# Fitting a nanobody to a bacterial endonuclease

A surface that mixes oily, aromatic and charged side chains poses a problem of compromise. A binder gains by covering nonpolar groups, but pays for every polar group it takes out of water without offering a partner. The site considered here, spread over the strands and helices of a bacterial endonuclease (possibly just one domain of it), is such a surface.

Target sequence: MNKYYVYIMASLSGTLYTGVTDDLERRVFEHQSKLIPGFSSKYNTTRLVYYEETGDVKEAINREKQIKS

Starting nanobody: QVQLQESGGGLVQAGGSLRLSCAASGRGVSSAPMGWFRQAPGKEREFVATVSWSGGTTVYADFVKGRFTLSRDNAKNMVYLQMNSLKPEDTAVYYCGAILGDGDGSPSGLTIYWGQGTQVTVSS

In silico complex, binder last:
């Protein structure tokens, strides 16, 4: 079974990051460890504040776009 | 324009319950993740809970574990936080928030629109 996630990370200051992943726990750890170059290291988006799960990667990508629209 | 109005706060004894409500209006709110944050005096604002626009996915902060339940009624554009087994450390201003696109290209393209806040005070 394939699982995909649209997720939102936040900093203490309220700066947000959104993304899509098939391994939510690893991606959250990468944000907390600042292993994702650029955004998470610059804005300290280390708190998982939202996610949605789907079995379809295209739906996850569309959902990310809808949240951003 | 997005408008969020909280209600339901108040003074309650430890072990008691309160139900917070948030009335949302404005473009995009029916498709936005919404939820609650709180801020106690002298502390940073902290995440409490979020719910998807469909109501099918809810995320809670670790400290909530079974005490609070977040729900959403899209027909009324309402979000509710049922708080049970309240403790003095739950004392804070509770803010309703909606996560929406900001249109102007902030780093993520998203921002949180906040309500005015409602005070919850839990006495021992």

All structures here are computed, and each change in binding is a prediction of interface quality, not a measurement. Residues are numbered sequentially along each chain, without an antibody numbering scheme. Every substitution is in the nanobody, and each mutant is compared with the parent, the best design up to that point.

## The binding loops

What follows from T to L at position 50 in CDR2, with G to R at 109 and I to V at 112 in CDR3?

Result: The mutant comes out behind in the prediction and is set aside. Neither it nor the starting design settles reliably on the target, so there are no contacts to explain the difference.

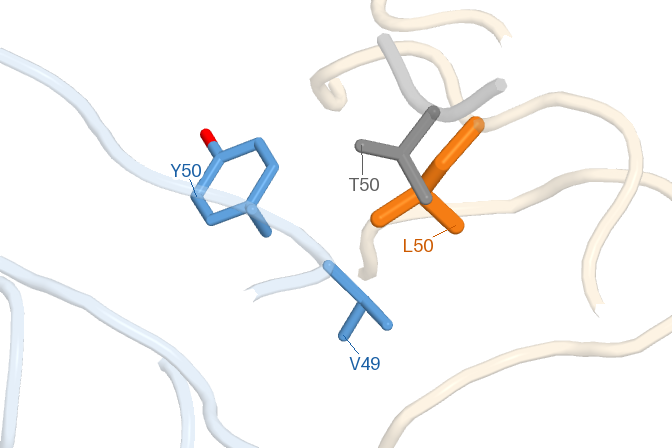
T to L at position 50 near target V49 and Y50, with the old side chain gray, the new one orange and target residues blue. These views use one predicted model apiece and draw its polar contacts as dashes; only those that persist from model to model count as bonds in the text.

How does the design respond to S to T at position 52 in CDR2 and L to G at 110 in CDR3?

Result: The modelled interaction gets weaker. One substitution adds a methyl group and the other removes a whole nonpolar side chain, but with the placement still uncertain, neither can be blamed.

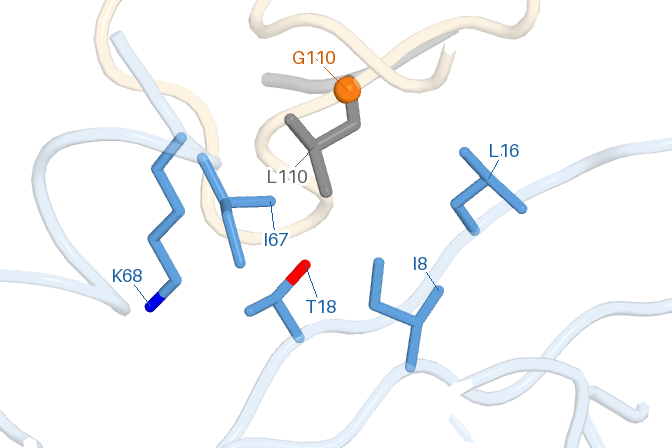
L to G at position 110, with target I8, L16, T18, I67 and K68.

What about S to D at position 31 in CDR1, paired with P to I at 107 in CDR3?

Result: Predicted binding is reduced. The mutant gains a negative charge and loses a backbone-stiffening proline, but again has no dependable binding geometry to interpret. The starting design remains the parent.

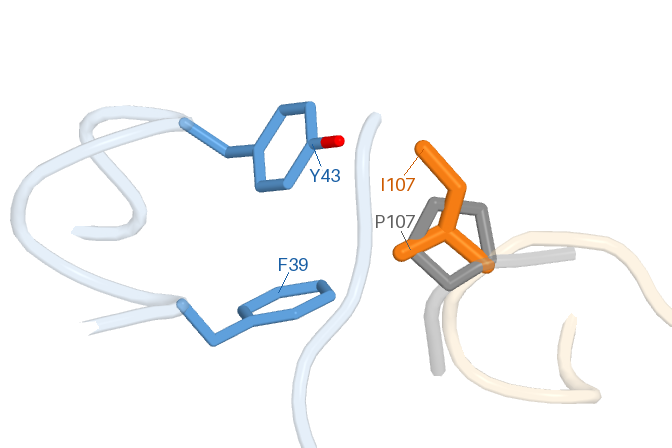
P to I at position 107, with target F39 and Y43.

## The target's strands

What does I to F at position 99 in CDR3 do on its own?

Result: The modelled interaction gets stronger, and this mutant becomes the parent. The nanobody now takes up a well-defined position, with F99 against target I8, L16 and V49. These strand residues form a nonpolar patch, which a broad aromatic ring probably covers better than isoleucine can.

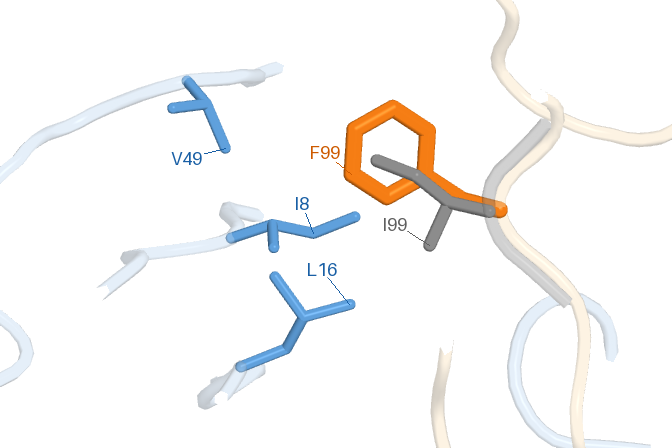
I to F at position 99, with target I8, L16 and V49.

How do T to I at position 57, T to A at 58 and G to S at 105 act together?

Result: Predicted binding is essentially unchanged, so the parent stays. The binder's T57 lies against target Y51, and I57 also reaches target E52, with no evident net benefit. Positions 58 and 105 have no lasting contact with the target in either design.

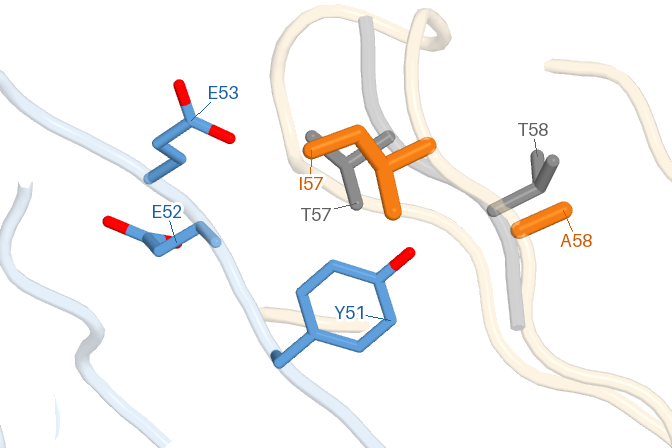
T to I at position 57 and T to A at 58, with target Y51, E52 and E53.

## Around CDR3

What is the effect of L to S at position 110?

Result: This substitution is predicted to impair binding severely. The parent's L110 nestles among target I8, L16, T18 and I67, whereas the mutant has no reliable placement. A small, polar serine presumably leaves this largely oily surface uncovered.

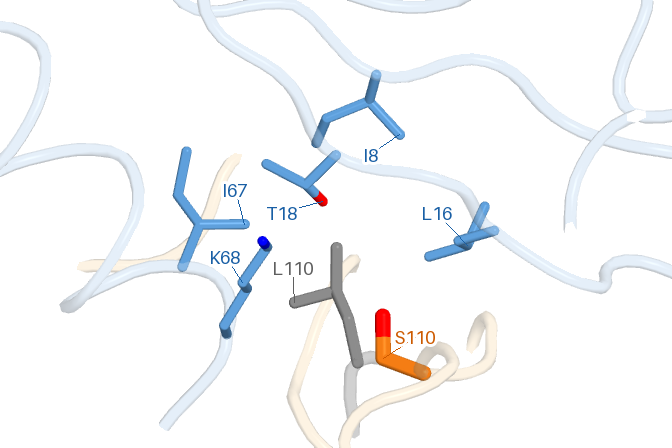
L to S at position 110, with target I8, L16, T18, I67 and K68.

What happens with P to A at position 107, S to G at 108 and G to S at 109?

Result: The trio is predicted to destabilize the complex, whose geometry becomes uncertain. In the parent, P107 rests on target F39 and Y43. The binder's S108 touches target F39, hydrogen-bonds to the backbone of L16 and uses its own backbone to bond with K68, which the binder's G109 only grazes. Any of the substitutions could disturb this stretch of loop.

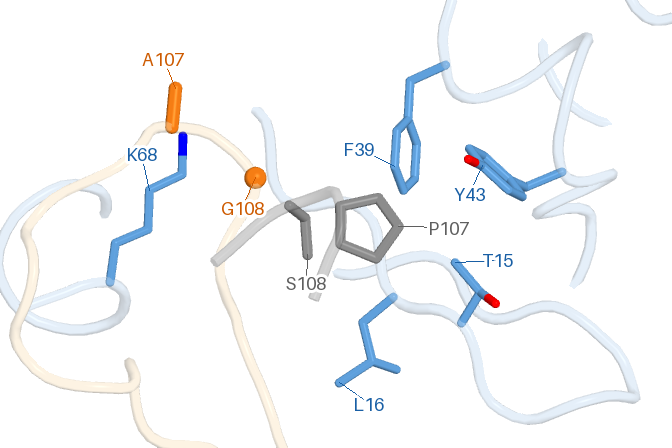
S to G at position 108 and P to A at 107, with target T15, L16, F39, Y43 and K68.

How does V to L at position 59 in CDR2 fare alongside L to I at 110?

Result: Predicted binding is improved, and both substitutions carry forward. The binder's L59 keeps valine's contacts with target V49, Y50 and Y51 and extends to L48. Its I110 still meets target I8, L16 and T18, though no longer I67. Wider coverage by L59 is a plausible cause, but the two effects are not separated.

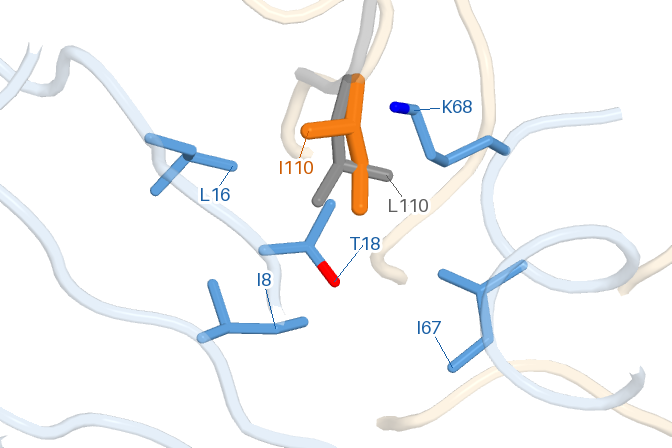
L to I at position 110, with target I8, L16, T18, I67 and K68.

What does S to G at position 108 do alone?

Result: The mutant comes out ahead in the prediction and replaces the parent. Serine's hydrogen bond to the backbone of target L16 disappears, and glycine merely brushes target L16, F39 and K68. However, the binder's P107 gains contact with target T15. Glycine may let the loop settle more comfortably, which would outweigh the lost bond.

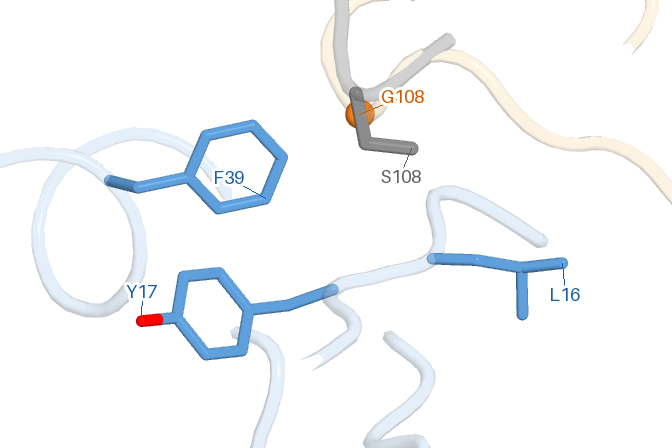
S to G at position 108, with target L16, Y17 and F39.

## Across the three loops

What comes of L to F at position 59, G to S at 101 and I to L at 112?

Result: The modelled interaction gets much weaker, and the nanobody loses its defined position. In the parent, L59 covers target L48 through Y51, G101 makes a backbone-to-backbone hydrogen bond with target I67, and I112 touches target L16. Added bulk at 59 or 101 could cause crowding, though no single substitution is shown to be responsible.

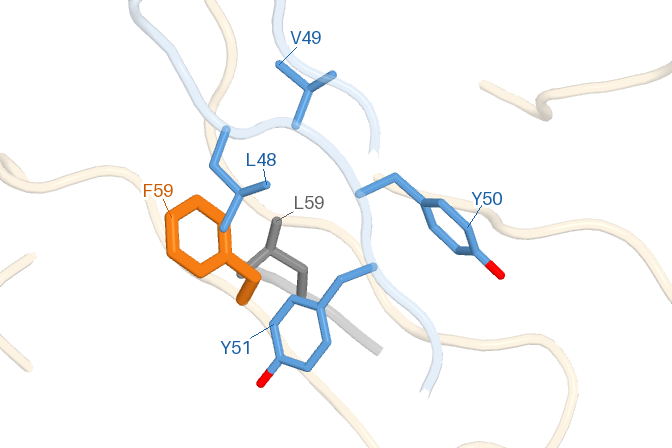
L to F at position 59, with target L48, V49, Y50 and Y51.

How does P to S at position 33 in CDR1 affect the complex?

Result: Predicted binding is sharply reduced. The parent's P33 sits against target Y50 and I67, while the mutant cannot be placed with confidence. Proline offers a nonpolar ring and a constrained backbone, and losing either could account for the drop.

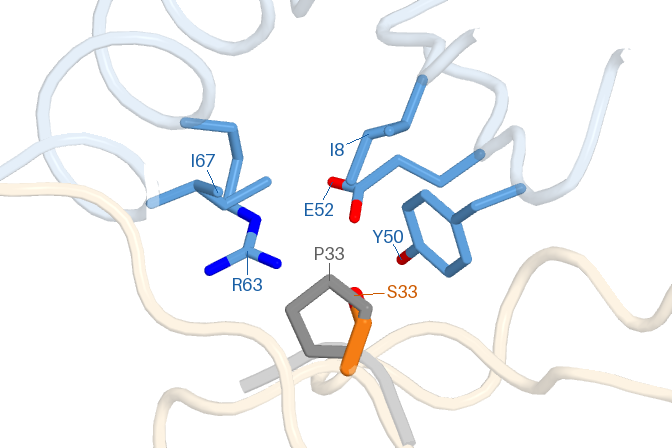
P to S at position 33, overlaid on the parent's pose, with target I8, Y50, E52, R63 and I67.

What happens when CDR2 receives S to E at position 52 and G to V at 56?

Result: The pair is predicted to stabilize the complex and is kept. The binder's S52 touches target Y50, whereas its new E52 lies against the target's own E52, bringing like charges together. Position 56 makes no persistent contact before or after. These contacts do not explain the gain.

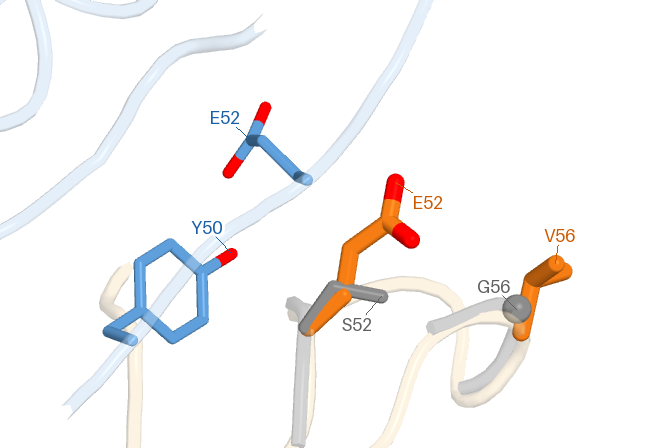
S to E at position 52 and G to V at 56, with target Y50 and E52.

What is the outcome of F to Y at position 99 with I to G at 112?

Result: The mutant falls far behind in the prediction and has no settled binding geometry. In the parent, F99 covers target I8, L16 and V49, and I112 also leans on L16. Both substitutions make the binder less hydrophobic over the same patch, so either could contribute.

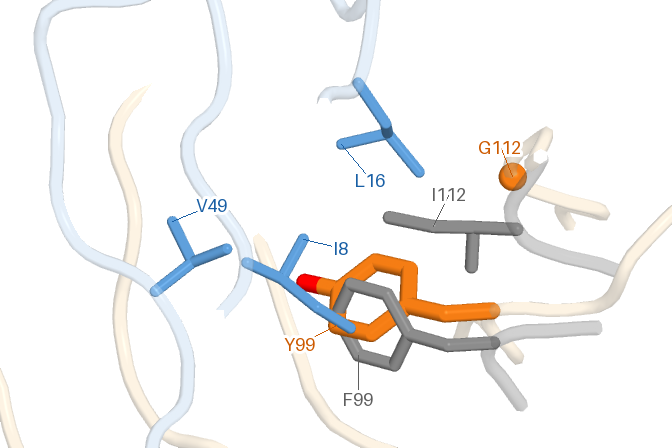
F to Y at position 99 and I to G at 112, with target I8, L16 and V49.

How does S to E at position 31 combine with I to S at 110?

Result: Together they are predicted to impair binding badly, leaving the placement uncertain. The parent's S31 hydrogen-bonds to target Q66 and, through its backbone, to R63, while its I110 contacts target I8, L16 and K68. Serine at 110 was very costly by itself earlier, so it may be enough to explain this loss.

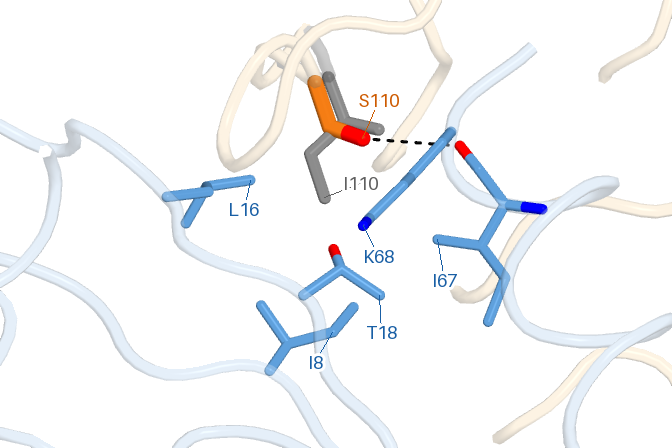
I to S at position 110, with target I8, L16, T18, I67 and K68.

What does F to Y at position 99 do without a second substitution?

Result: It is predicted to destabilize the complex greatly. The binder's Y99 touches the same target residues as F99, namely I8, L16 and V49. The likely difficulty is its hydroxyl, which may crowd the patch or be shut away from water without a hydrogen-bond partner.

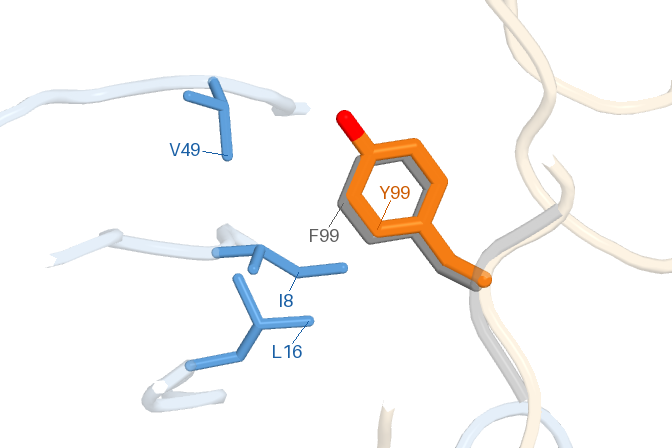
F to Y at position 99, with target I8, L16 and V49.

## CDR2 and the strand it faces

What follows from S to T at position 31, M to L at 34 and T to W at 57?

Result: Predicted binding is improved, and all three substitutions enter the parent. The binder's T31 preserves the hydrogen bonds to target R63 and Q66 and adds packing against Q66, while position 34 still has no steady contact. Its W57 retains threonine's contacts with target Y51 and E52, reaches E53 and hydrogen-bonds to that residue's backbone. The close approach of like charges between the two E52 residues also disappears. Tryptophan's broad ring and donor NH suit a strand edge, but its share of the gain is not isolated.

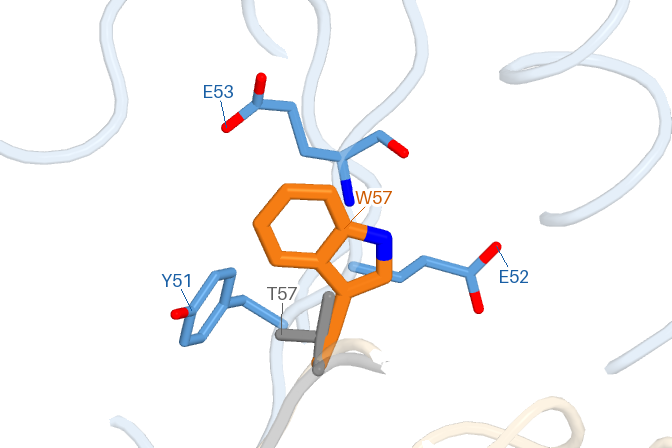
T to W at position 57, with target Y51, E52 and E53.

What is the effect of E to S at position 52 with D to G at 104?

Result: The modelled interaction stays about level, and the parent is retained. The binder's S52 keeps contact with target Y50 but loses target E52, while its I110 picks up target I67. Position 104 has no lasting contact either way.

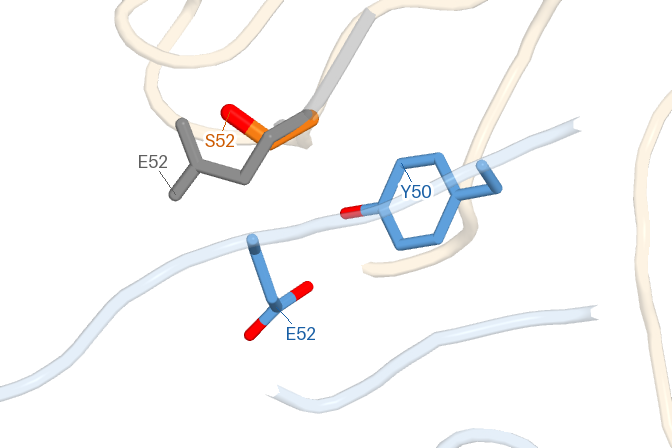
E to S at position 52, with target Y50 and E52.

And E to S at position 52 alone?

Result: Predicted binding is again about the same, so glutamate stays. Serine touches only target Y50, where glutamate also reaches target E52. That extra contact seems to matter little here, hinting that the earlier gain may have owed something to the binder's V56, which is never tested alone.

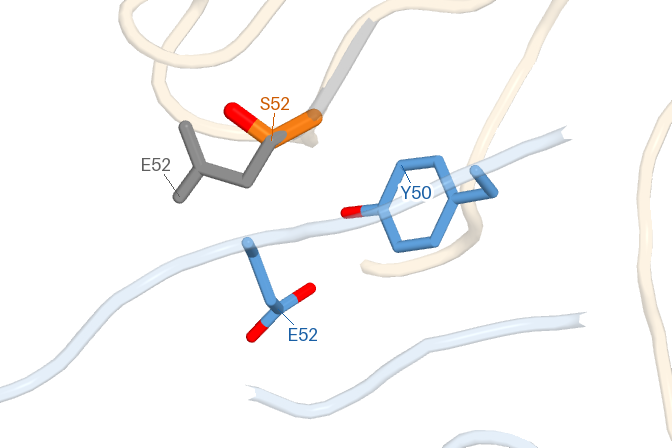
E to S at position 52 as a single substitution, with target Y50 and E52.

What happens with L to N at position 59 and T to N at 111?

Result: The modelled interaction becomes far weaker. The binder's N59 hydrogen-bonds to the backbone of target L48, but of leucine's packing from L48 through Y51, only Y51 remains. The binder's W57 loses its own contact with target Y51, and position 111 just skims target L16 in both designs. Probably the new hydrogen bond cannot repay the lost nonpolar coverage, although the substitutions are not tested separately.

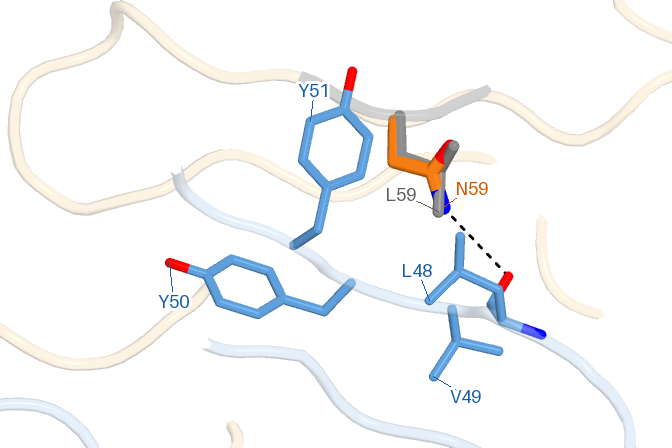
L to N at position 59, with target L48, V49, Y50 and Y51.

## What this target wants from a binder

The best design is the parent that gained T31, L34 and W57, and it also carries E52, V56, L59, F99, G108 and I110. It comes out far ahead of the start in the prediction, with a confidently modelled interface.

Best design: QVQLQESGGGLVQAGGSLRLSCAASGRGVSTAPLGWFRQAPGKEREFVATVEWSGVWTLYADFVKGRFTLSRDNAKNMVYLQMNSLKPEDTAVYYCGAFLGDGDGSPGGITIYWGQGTQVTVSS

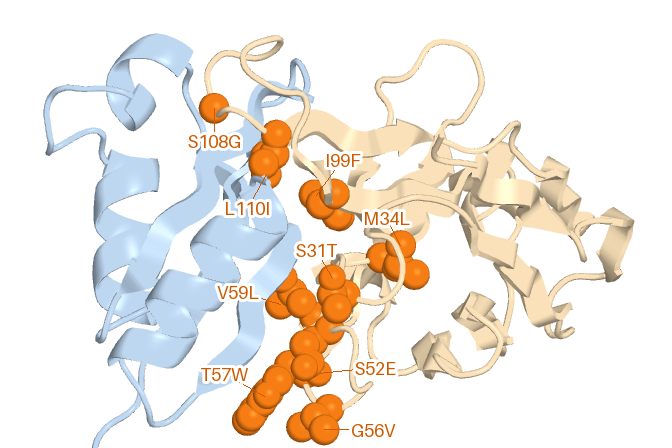
The whole complex, with the target pale blue, the binder pale orange and side chains that differ from the start as orange spheres.

The predictions favor nonpolar coverage of the target patch around I8, L16 and V49. The binder supplies phenylalanine at 99 and leucine or isoleucine at 110, supported by I112 and, on target V49, by framework residue F47.

Along target L48 through E53, they favor designs with leucine at 59 and tryptophan at 57, while the binder's T50 hydrogen-bonds to the backbone of target V49. Position 52 accepts serine or glutamate.

Toward the target's helices, the favored design keeps P33 against target I67 and nearby Y50, and P107 against target F39 and Y43, with a flexible glycine at 108. Its T31 hydrogen-bonds to target R63 and Q66, and its G101 backbone to that of target I67.

The predictions argue most clearly against polar replacements at nonpolar contacts: tyrosine at 99, serine at 110 and serine at 33. Asparagine or phenylalanine at 59 also looks risky, though each appears only alongside other substitutions.